Target, a RICIN domain-containing protein from Nonomuraea: MLTATAPSASAAPAIPDSFTIRPKAATSLCVKAPAHPASGSGEANGSVVLLEFCGSSWMPTTKTWTANRVSGTTDLYRIRRQWTNLCLEIGGWANHDAATALTWTCHSGANQTWRLRWDGGGWWEFRNEASLRCLDVRVHRAWTSLNQWGCHGGGEQQWVLIAA

Starting design, an 88-residue minibinder: MEKKFEKIIEEFFKAYDKGDEKKMTELLFNSKIDPIDFMEFFSDNLTYLWSEYKNKKKLSLDQIEKRADIQEKAVDIYYKYVEEKKKK

Co-folded model of the target and the binder:
């Protein structure tokens, strides 16, 4: 009855040094934290995270992220918008479904700490350590806001990281 | 760049307040601004622009909910128009 074991398809790939975050089912769309030019700084707290066409030329640096691993862990990260001190978080310490994902000045709080888990189906789950809910987008359309939702592994919560 | 959007977005908010979806569609697609450029600027700046339109430093809960509704409606209008154009 011994057969060859399944391939190690479940092994997580290396997280790129810098990357775009895309829905697995809609890889032409990128997670973006807008740099609001009318705010004067362009890097203001509270930028609502949303999907945008990856090929759009409008402020393309707003779609590039880095993952900074939490020391002493294998799978906890802060997700930083590249070239900024702004990190992906769930606003207002919210612990309910549909709470808005946004960027805010990076800190060590659990609401900016994400457990990244690679699934055998070829995608990353981003679980918020404060709420234990998952990074979610309800529909794969450009300009749709990201949120958190109870983790269920559906396409709304399936992310791929593409080196940028 | 910001100034070319300001007038059109003010009219868009007025149309939203009136429930005038036909006018919202007209402003999105029949201006001289590329609809994708409009949606990118609109989406990036909506919270700030909505608070300026309401003349408030901090939006009430109702106004925050309307901000979300406005974004959803703009997205729906964009995709409805694009879907209709694909059928030609």
């Amino acid at each position: 009855m011994l057969t060859a074991t399944a391939p190690s398809a479940s092994a997580a790939p290396a997280i790129p040094d810098s990357f775009t975050i895309r829905p697995k089912a809609a890889t032409s769309l990128c997670v973006k934290a807008p740099a609001h030019p009318a705010s004067g700084s362009g890097e203001a707290n509270g930028s609502v995270v949303l999907l945008e066409f990856c090929g759009s030329s409008w402020m393309p640096t707003t779609k590039t992220w880095t993952a900074n691993r939490v020391s002493g862990t294998t799978d906890l990260y802060r997700i930083r918008r590249q070239w900024t001190n702004l990190c992906l978080e769930i606003g207002g310490w919210a612990n309910h479904d549909a709470a808005t994902a946004l960027t805010w000045t990076c800190h060590s709080g659990a609401n900016q700490t994400w457990r990244l888990r690679w699934d055998g189906g070829g995608w990353w789950e981003f679980r918020n350590e404060a709420s234990l809910r998952c990074l979610d987008v309800r529909v794969h359309r450009a300009w749709t806001s990201l949120n958190q939702w109870g983790c269920h592994g559906g396409g709304e919560q399936q992310w791929v990281l593409i080196a940028a | 760049m910001e100034k070319k959007f300001e007038k059109i977005i003010e009219e868009f908010f007025k149309a939203y307040d009136k429930g005038d979806e036909k006018k919202m569609t007209e402003l999105l697609f029949n201006s001289k601004i590329d609809p994708i450029d409009f949606m990118e600027f609109f989406s990036d700046n909506l919270t700030y622009l909505w608070s300026e339109y309401k003349n408030k430093k901090k939006l009430s809960l109702d106004q925050i909910e309307k901000r979300a509704d406005i974004q959803e409606k703009a997205v729906d209008i964009y995709y409805k128009y694009v879907e209709e154009k694909k059928k030609k």

The site combined exposed tryptophans, target W58 and W143, with the charged target residues K32, E52 and R141. The starting binder met it with helices 3 and 4. Binder I36, M39, S43, V75, Y78 and Y79 gathered around target W143, and binder E40 and F41 lay against target W58. Salt bridges joined binder D44 to target K32 and binder D76 to target R141. All structures were predicted, and every binding outcome was computed from them rather than measured.

The first mutant combined E40H and V82M. In helix 3, binder E40 had touched target W58 and W143 and hydrogen-bonded to target S56, while lying against the like-charged target E52. Binder V82, in helix 4, had no stable contact. Against the target, the pair made for a better predicted binder and became the current lead. H40 stayed on the tryptophans and formed a backbone hydrogen bond with target W58, while M82 remained unengaged. Binder T47, I64 and R67 also reached target S47, L102 and G46, respectively. Relief of charge repulsion was a plausible cause, although the edits were not separated.

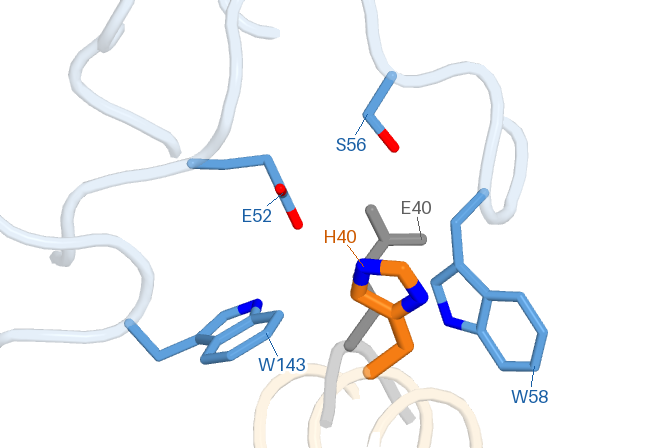
E40H with target E52, S56, W58 and W143, showing the old side chain in gray, the new one in orange and target residues in blue. The close-ups each come from a single predicted structure, whose polar contacts are dashed; a bond that most other predictions lack is treated as absent in the text.

E72V replaced a helix 4 glutamate that hydrogen-bonded to target S145. In this mutant, the modelled interaction was weakened, and the edit was dropped. V72 only grazed the serine, and binder N45 lost its contact with target P37. A valine side chain cannot hydrogen-bond, which probably accounted for the decline.

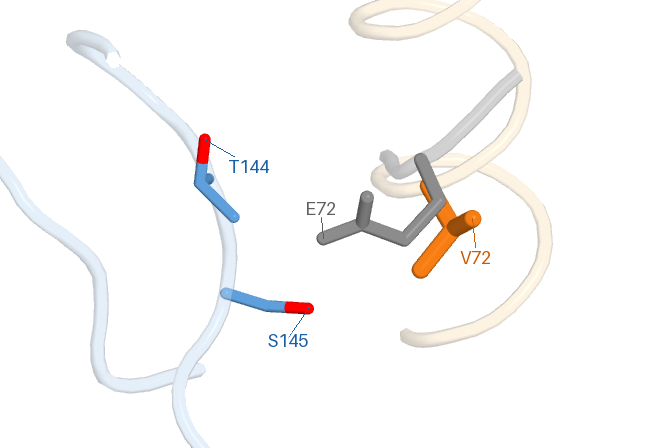
E72V beside target T144 and S145.

E6D, M39S, L59I and Y78E were made together. Binder M39 in helix 3 and Y78 in helix 4 had rested on target W143, binder E6 in helix 1 had brushed target A38, and binder loop residue L59 had no persistent partner. Relative to the current lead, the set was predicted to strongly disfavor complex formation and was discarded. The mutant could not be placed reliably on the target. Removing hydrophobic cover from target W143 may have been responsible, but no edit was isolated.

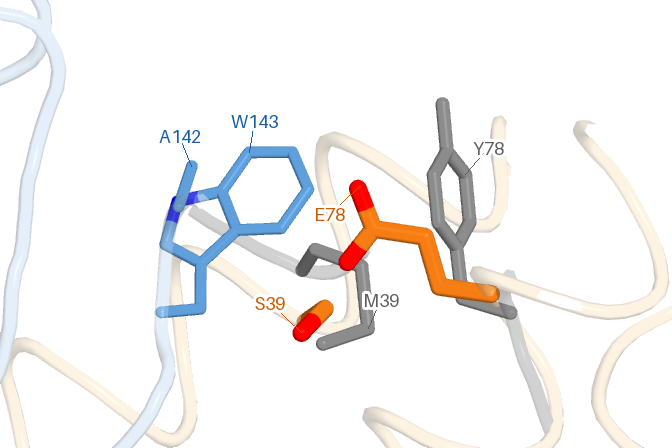
M39S and Y78E near target A142 and W143, with the mutant laid onto the earlier design's pose.

The next mutant carried S43E, R67K, E72D and Y79M. Binder S43, in helix 3, had lightly touched target P34, L50 and W143. In helix 4, binder R67 had hydrogen-bonded to the target G46 backbone and binder E72 to target S145, while binder Y79 lay on target R141 and W143 and bonded to the target A142 backbone. With these swapped in, the design ended up a far weaker predicted binder and was set aside. No dependable binding mode emerged. Crowding by a charged residue at binder position 43 and loss of the tyrosine ring were both possible causes.

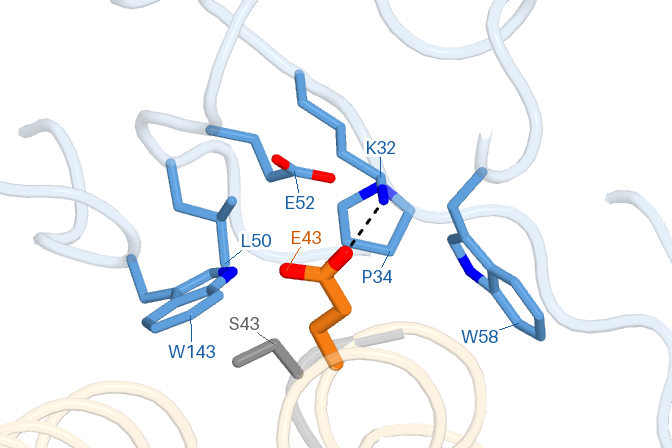
S43E among target K32, P34, L50, E52, W58 and W143.

M39I and D44N both altered helix 3. Binder M39 had contacted target W143, while binder D44 made a salt bridge to target K32, hydrogen bonds with target H36 and W58, and contact with target M59. In predicted binding, the advantage went to the current lead by a wide margin. I39 still met target W143, now joined by binder S43, but N44 made only glancing contacts, and binder N45 left target P37. Loss of the charge facing the lysine seemed the likelier cause, though the branched isoleucine may have contributed.

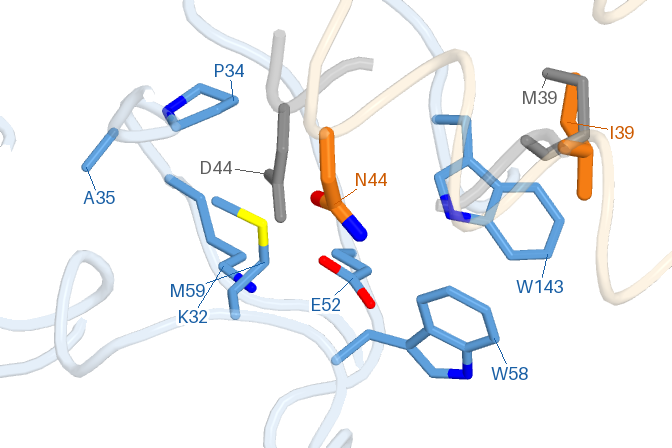
D44N and M39I with target K32, P34, E52, W58, M59 and W143.

S43A, T47L, E72D and V75A spanned both interface helices. Binder S43 had skimmed target P34, L50 and W143, and binder T47 had rested on target H36 and S47. Binder E72 had bonded to target S145, and binder V75 had touched target W143. Against the target, the combination made for a better binder in the prediction and became the current lead. L47 lay across target H36, A44 and G46, and D72 hydrogen-bonded to the backbone of target S145 as well as its side chain. The alanines kept their predecessors' contacts. The larger leucine and shorter acid may have fitted these target loops better, but credit could not be divided.

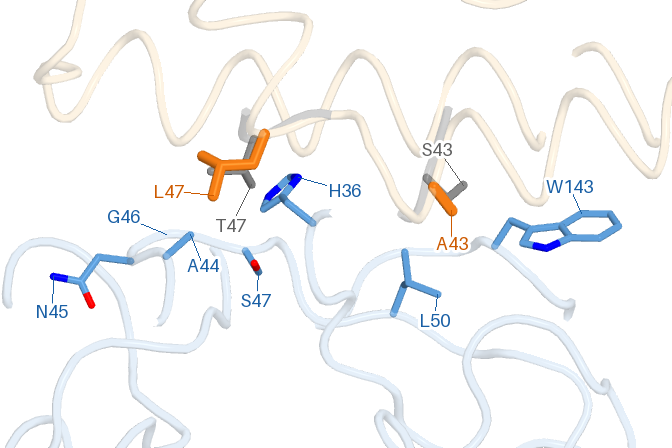
T47L and S43A with target H36, A44, G46, S47, L50 and W143.

N55G changed a binder loop residue with no lasting target contact. In this mutant, the computed interaction was strengthened, and the edit was carried forward. G55 also stayed off the target, although binder I64 gained contact with target T100. The contacts offered no direct explanation; glycine may have eased the turn between the interface helices.

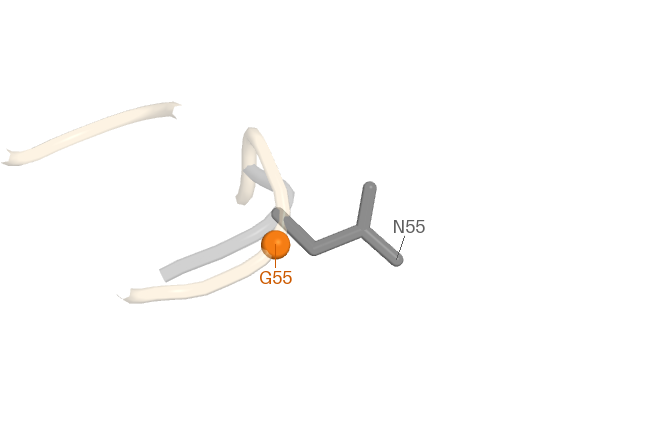
N55G, with no target residue close enough to be drawn.

L47T restored threonine where binder L47 had covered target H36, A44 and G46. Relative to the current lead, it seemed to leave predicted complex formation about the same, and leucine was retained. T47 touched target H36 and S47 and hydrogen-bonded to the target G46 backbone, while binder A43 settled against target L50. Polar contact apparently substituted for nonpolar packing, suggesting that leucine alone had not produced the earlier gain.

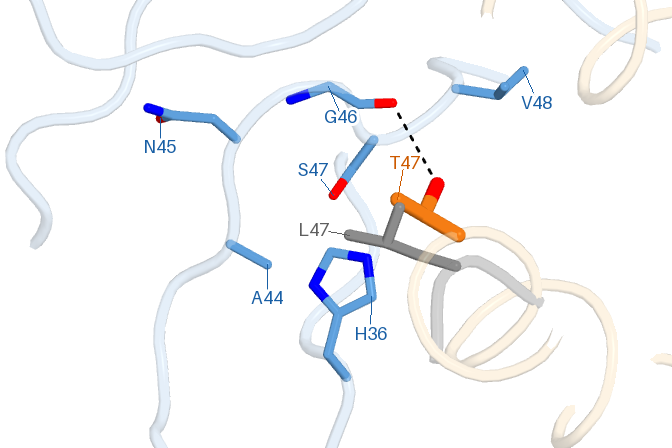
L47T beside target H36, A44, G46 and S47.

D72N removed the charge from the binder residue bonded to the backbone and side chain of target S145. With asparagine swapped in, the mutant was expected to bind much like the current lead, which stayed in place. N72 preserved the hydrogen bonds, although a salt bridge between binder D76 and target R138 disappeared. Hydrogen-bond geometry therefore seemed more important than either negative charge here or that neighboring bridge.

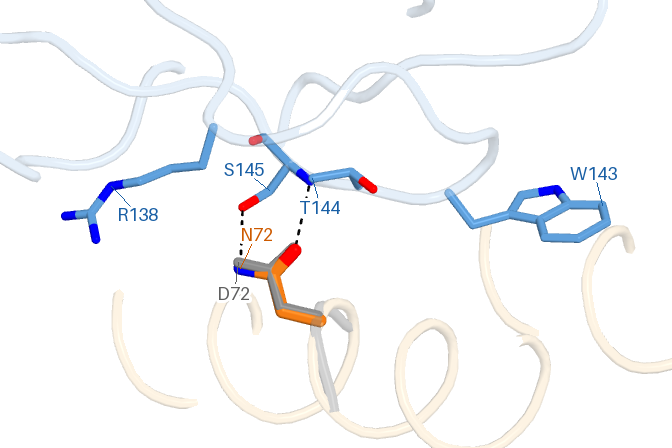
D72N with target R138, W143, T144 and S145.

L49F was paired with D72E. Binder L49, in helix 3, had no regular target partner, whereas binder D72 held target S145. The predicted binding comparison gave a large advantage to the current lead. F49 stayed off the target, and E72 kept the hydrogen bonds while pressing against the serine, so the contacts did not explain the loss. Phenylalanine might have disturbed the binder's own packing, or the longer acid might have fitted less comfortably.

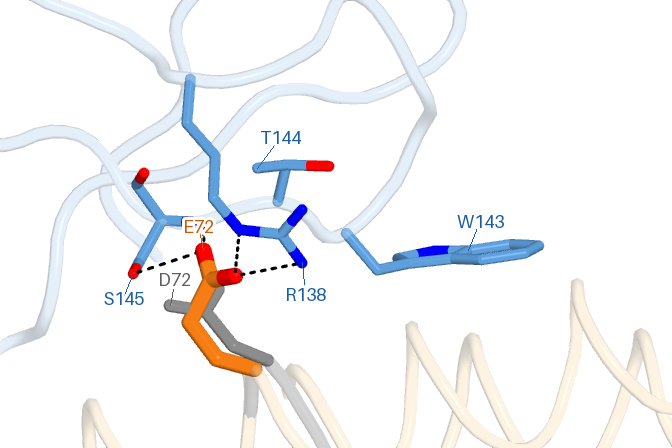
D72E with target R138, W143, T144 and S145.

D72K reversed the charge of the same binder aspartate, the partner of target S145. Against the target, it made for a much worse modelled binder and was not kept. K72 found no stable partner, and the bridge from binder D76 to target R138 was lost, although binder N45 gained contact with target H36. Because D72N had shed that bridge without penalty, the likelier causes were the missing serine hydrogen bonds and a long, positive side chain near the target arginine.

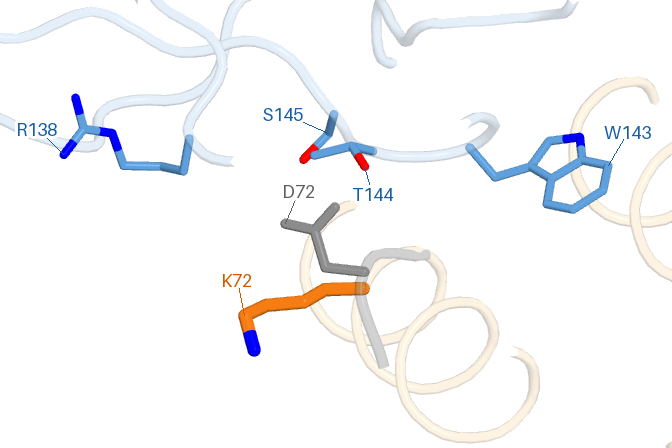
D72K with target R138, W143, T144 and S145.

Another mutant combined H40F, L46Y and Y48L in helix 3 with D72T. In the current lead, binder H40 hydrogen-bonded to target E52 and lay against target W58 and W143. Binder L46 and Y48 grazed target H36, and binder D72 engaged target S145. In this mutant, the predicted interaction was greatly weakened, and the edits were rejected. F40 kept the tryptophan contacts without the hydrogen bond, and T72 bonded to the serine's side chain but not its backbone. Y46 brushed target V48, and L48 rested on target H36. Binder R67 and D76 also released target G46 and R138. The lost polar contacts plausibly outweighed any new packing.

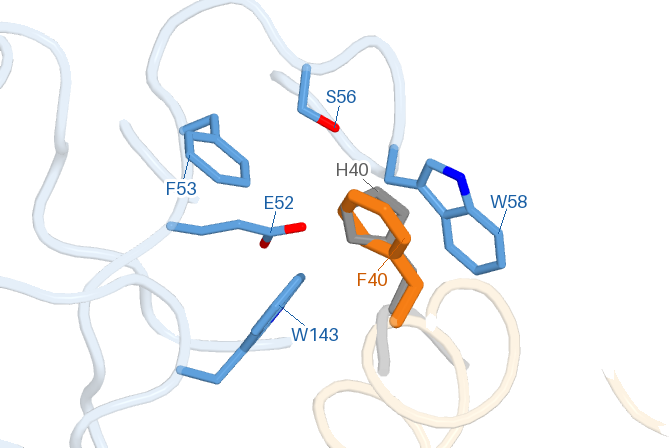
H40F among target E52, F53, S56, W58 and W143.

N45M, L59V, E65R and R67I ran from helix 3 through the loop into helix 4. Binder N45 had lightly touched target H36, P37 and A38, binder L59 had brushed target N45, and binder E65 had skimmed target H96 and T100. Binder R67 had bonded to the target G46 backbone. Relative to the current lead, the set seemed to sharply disfavor complex formation in the model and was dropped. The placement was too uncertain to assign contacts. Losing the arginine's hydrogen bond or reversing the charge at binder position 65 could have contributed.

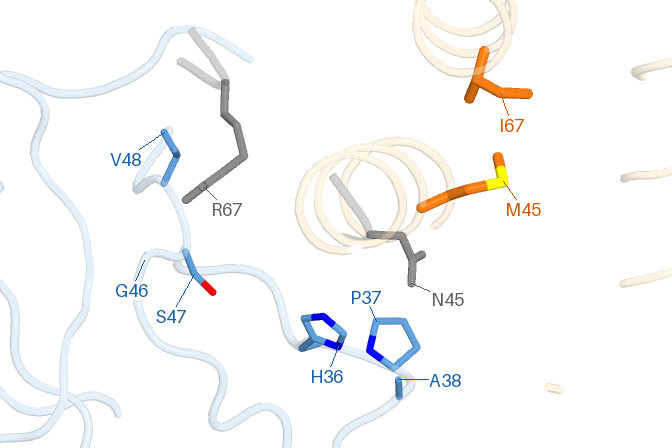
N45M and R67I near target H36, P37, A38 and G46.

I36E in helix 3 and K58Q in the loop changed binder residues that had no consistent target contact in the current lead. With both swapped in, the design ended up a stronger predicted binder and became the current lead. E36 lay against target W143, while Q58 remained free. Binder E65 gained hydrogen bonds to the backbone and side chain of target T100, and binder D44 lost its bond to target W58. The gain may have come from the new tryptophan contact or the adjustment along helix 4, and neither edit was tested alone.

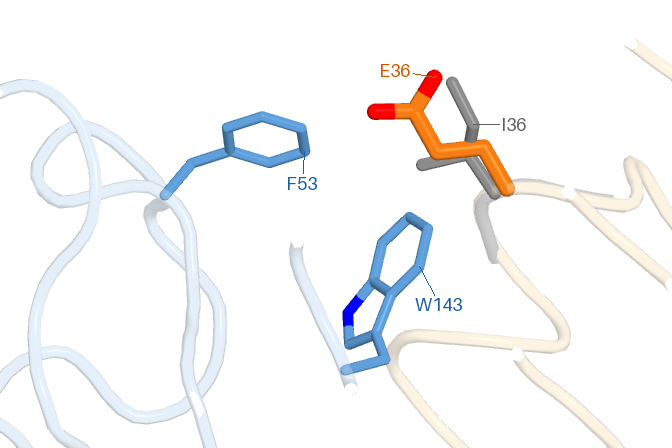
I36E beside target F53 and W143.

D34N and L61G followed. Binder loop residue D34 had no settled contact, and binder L61, in helix 4, only just reached target G91 and G92. In computed binding, the comparison with the current lead was roughly a tie, and the edits were not adopted. Neither new residue engaged the target, consistent with both positions being peripheral.

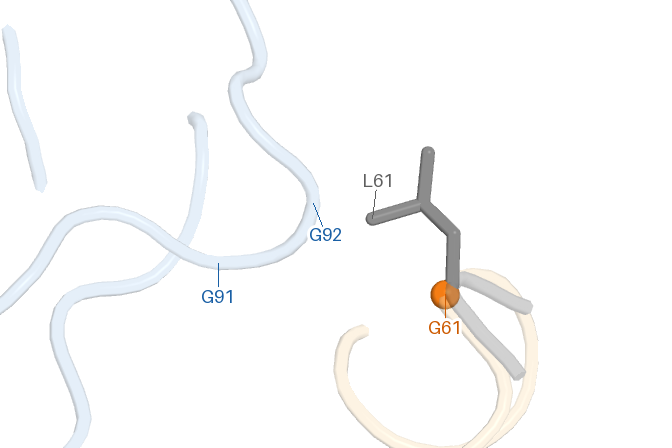
L61G near target G91 and G92.

H40N, D44T, L61M and Y78E were introduced together. Binder H40 had bonded to target E52 and touched target W58 and W143, while binder D44 paired with target K32 and touched target M59. Binder L61 had grazed target G91 and G92, and binder Y78 had rested on target W143. Against the target, these edits made for a worse predicted binder and were discarded. The binder shifted, with N40 hydrogen-bonding to target K32, T44 meeting target H36, M61 covering target G91, G92 and L102, and E78 remaining on target W143. The lysine salt bridge was gone, binder R67 and Y79 lost their bonds to the target backbone, and binder E36 approached the like-charged target E52. The new contacts apparently did not repay these costs.

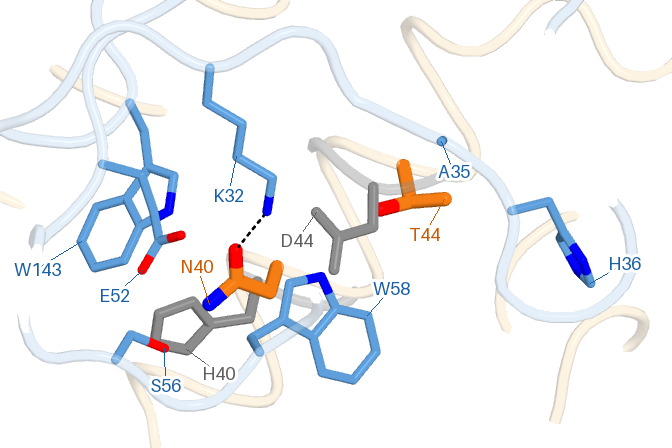
H40N and D44T with target K32, H36, E52, W58 and W143.

D37N, A43D, D44A and Y48W all lay in helix 3. Binder D37 had contacted target W58, binder A43 had skimmed target P34, L50 and W143, and binder D44 had engaged target K32 and M59. Binder Y48 had no steady partner. In this mutant, the modelled interaction was severely weakened, leaving the current lead unchanged. D43 took over the bridge to target K32 and pressed on target P34 and L50, and W48 reached target H36 and A44. N37 and A44 were disengaged, and binder E65 and R67 lost their hydrogen bonds to target T100 and G46. Relocating the acid beside nonpolar residues may have unsettled the wider interface, though the other edits could also have done so.

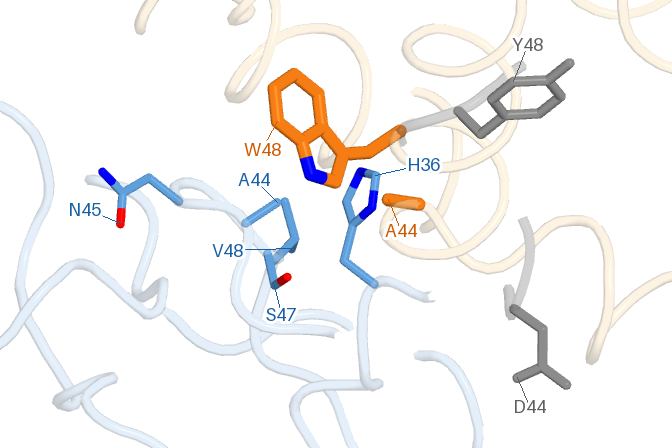
D44A and Y48W near target H36, A44 and S47, with the old binder laid onto the new pose.

M39Q, Y48I, E65K and Y79L made up a further mutant. Binder M39 had touched target W143, binder Y48 had been unengaged, and binder E65 had hydrogen-bonded to target T100. Binder Y79 had covered target R141 and W143 while bonding to the target A142 backbone. Relative to the current lead, the set was computed to heavily disfavor complex formation and was not retained. No trustworthy arrangement of the complex was obtained. Poorer enclosure of the tryptophan and loss of the glutamate's hydrogen bonds were reasonable but unseparated explanations.

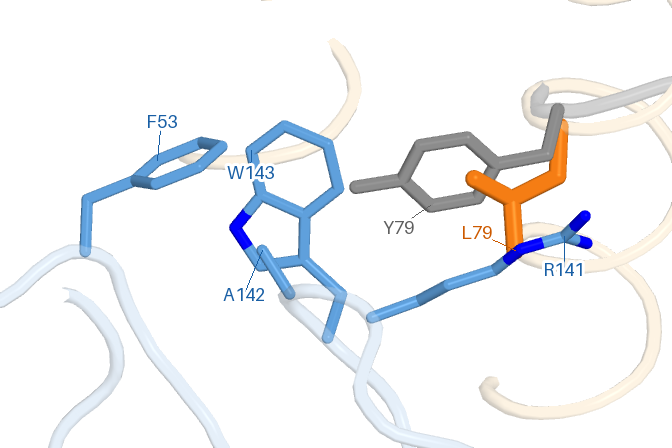
Y79L near target F53, R141, A142 and W143, with the mutant laid onto the earlier design's pose.

The best design overall carried I36E, E40H, S43A, T47L, N55G, K58Q, E72D, V75A and V82M. It had a confidently modelled interface and was predicted to bind far better than the starting design.

Final design: MEKKFEKIIEEFFKAYDKGDEKKMTELLFNSKIDPEDFMHFFADNLLYLWSEYKGKKQLSLDQIEKRADIQDKAADIYYKYMEEKKKK

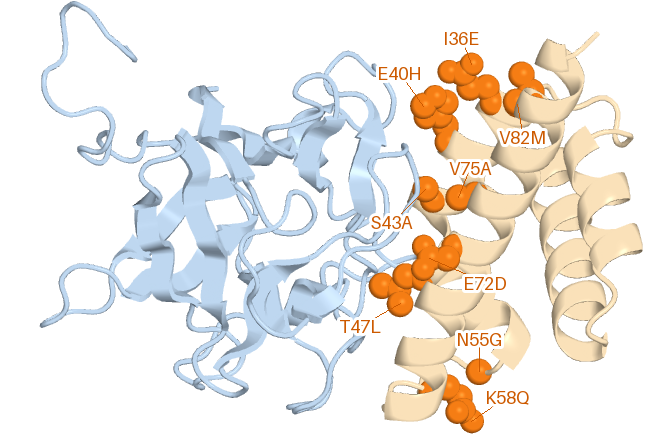
The whole final complex, with the target in pale blue, the binder in pale orange and side chains that differ from the start as orange spheres.

The predictions favored a binder that enclosed the target's tryptophans and secured the surrounding surface with polar contacts. Binder E36, M39, A75, Y78 and Y79 surrounded target W143, and binder D37 and F41 covered target W58. Histidine at binder position 40 touched both rings and hydrogen-bonded to target E52, while aspartate at 44 paired with target K32. Binder position 72 suited a short side chain, aspartate or asparagine, able to bond to the backbone and hydroxyl of target S145. Binder E65, R67 and Q71 held the target backbone at T100, G46 and W143, respectively. Elsewhere in the binder, position 43 stayed small, 47 accepted leucine or threonine, and glycine was favored at loop position 55.

The predictions disfavored valine and lysine at binder position 72. With less certainty, because the evidence came from combined edits, they also argued against an acid at binder position 40 or 43, removal of the acid at 44, a positive charge at 65, and replacement of binder M39, R67, Y78 or Y79.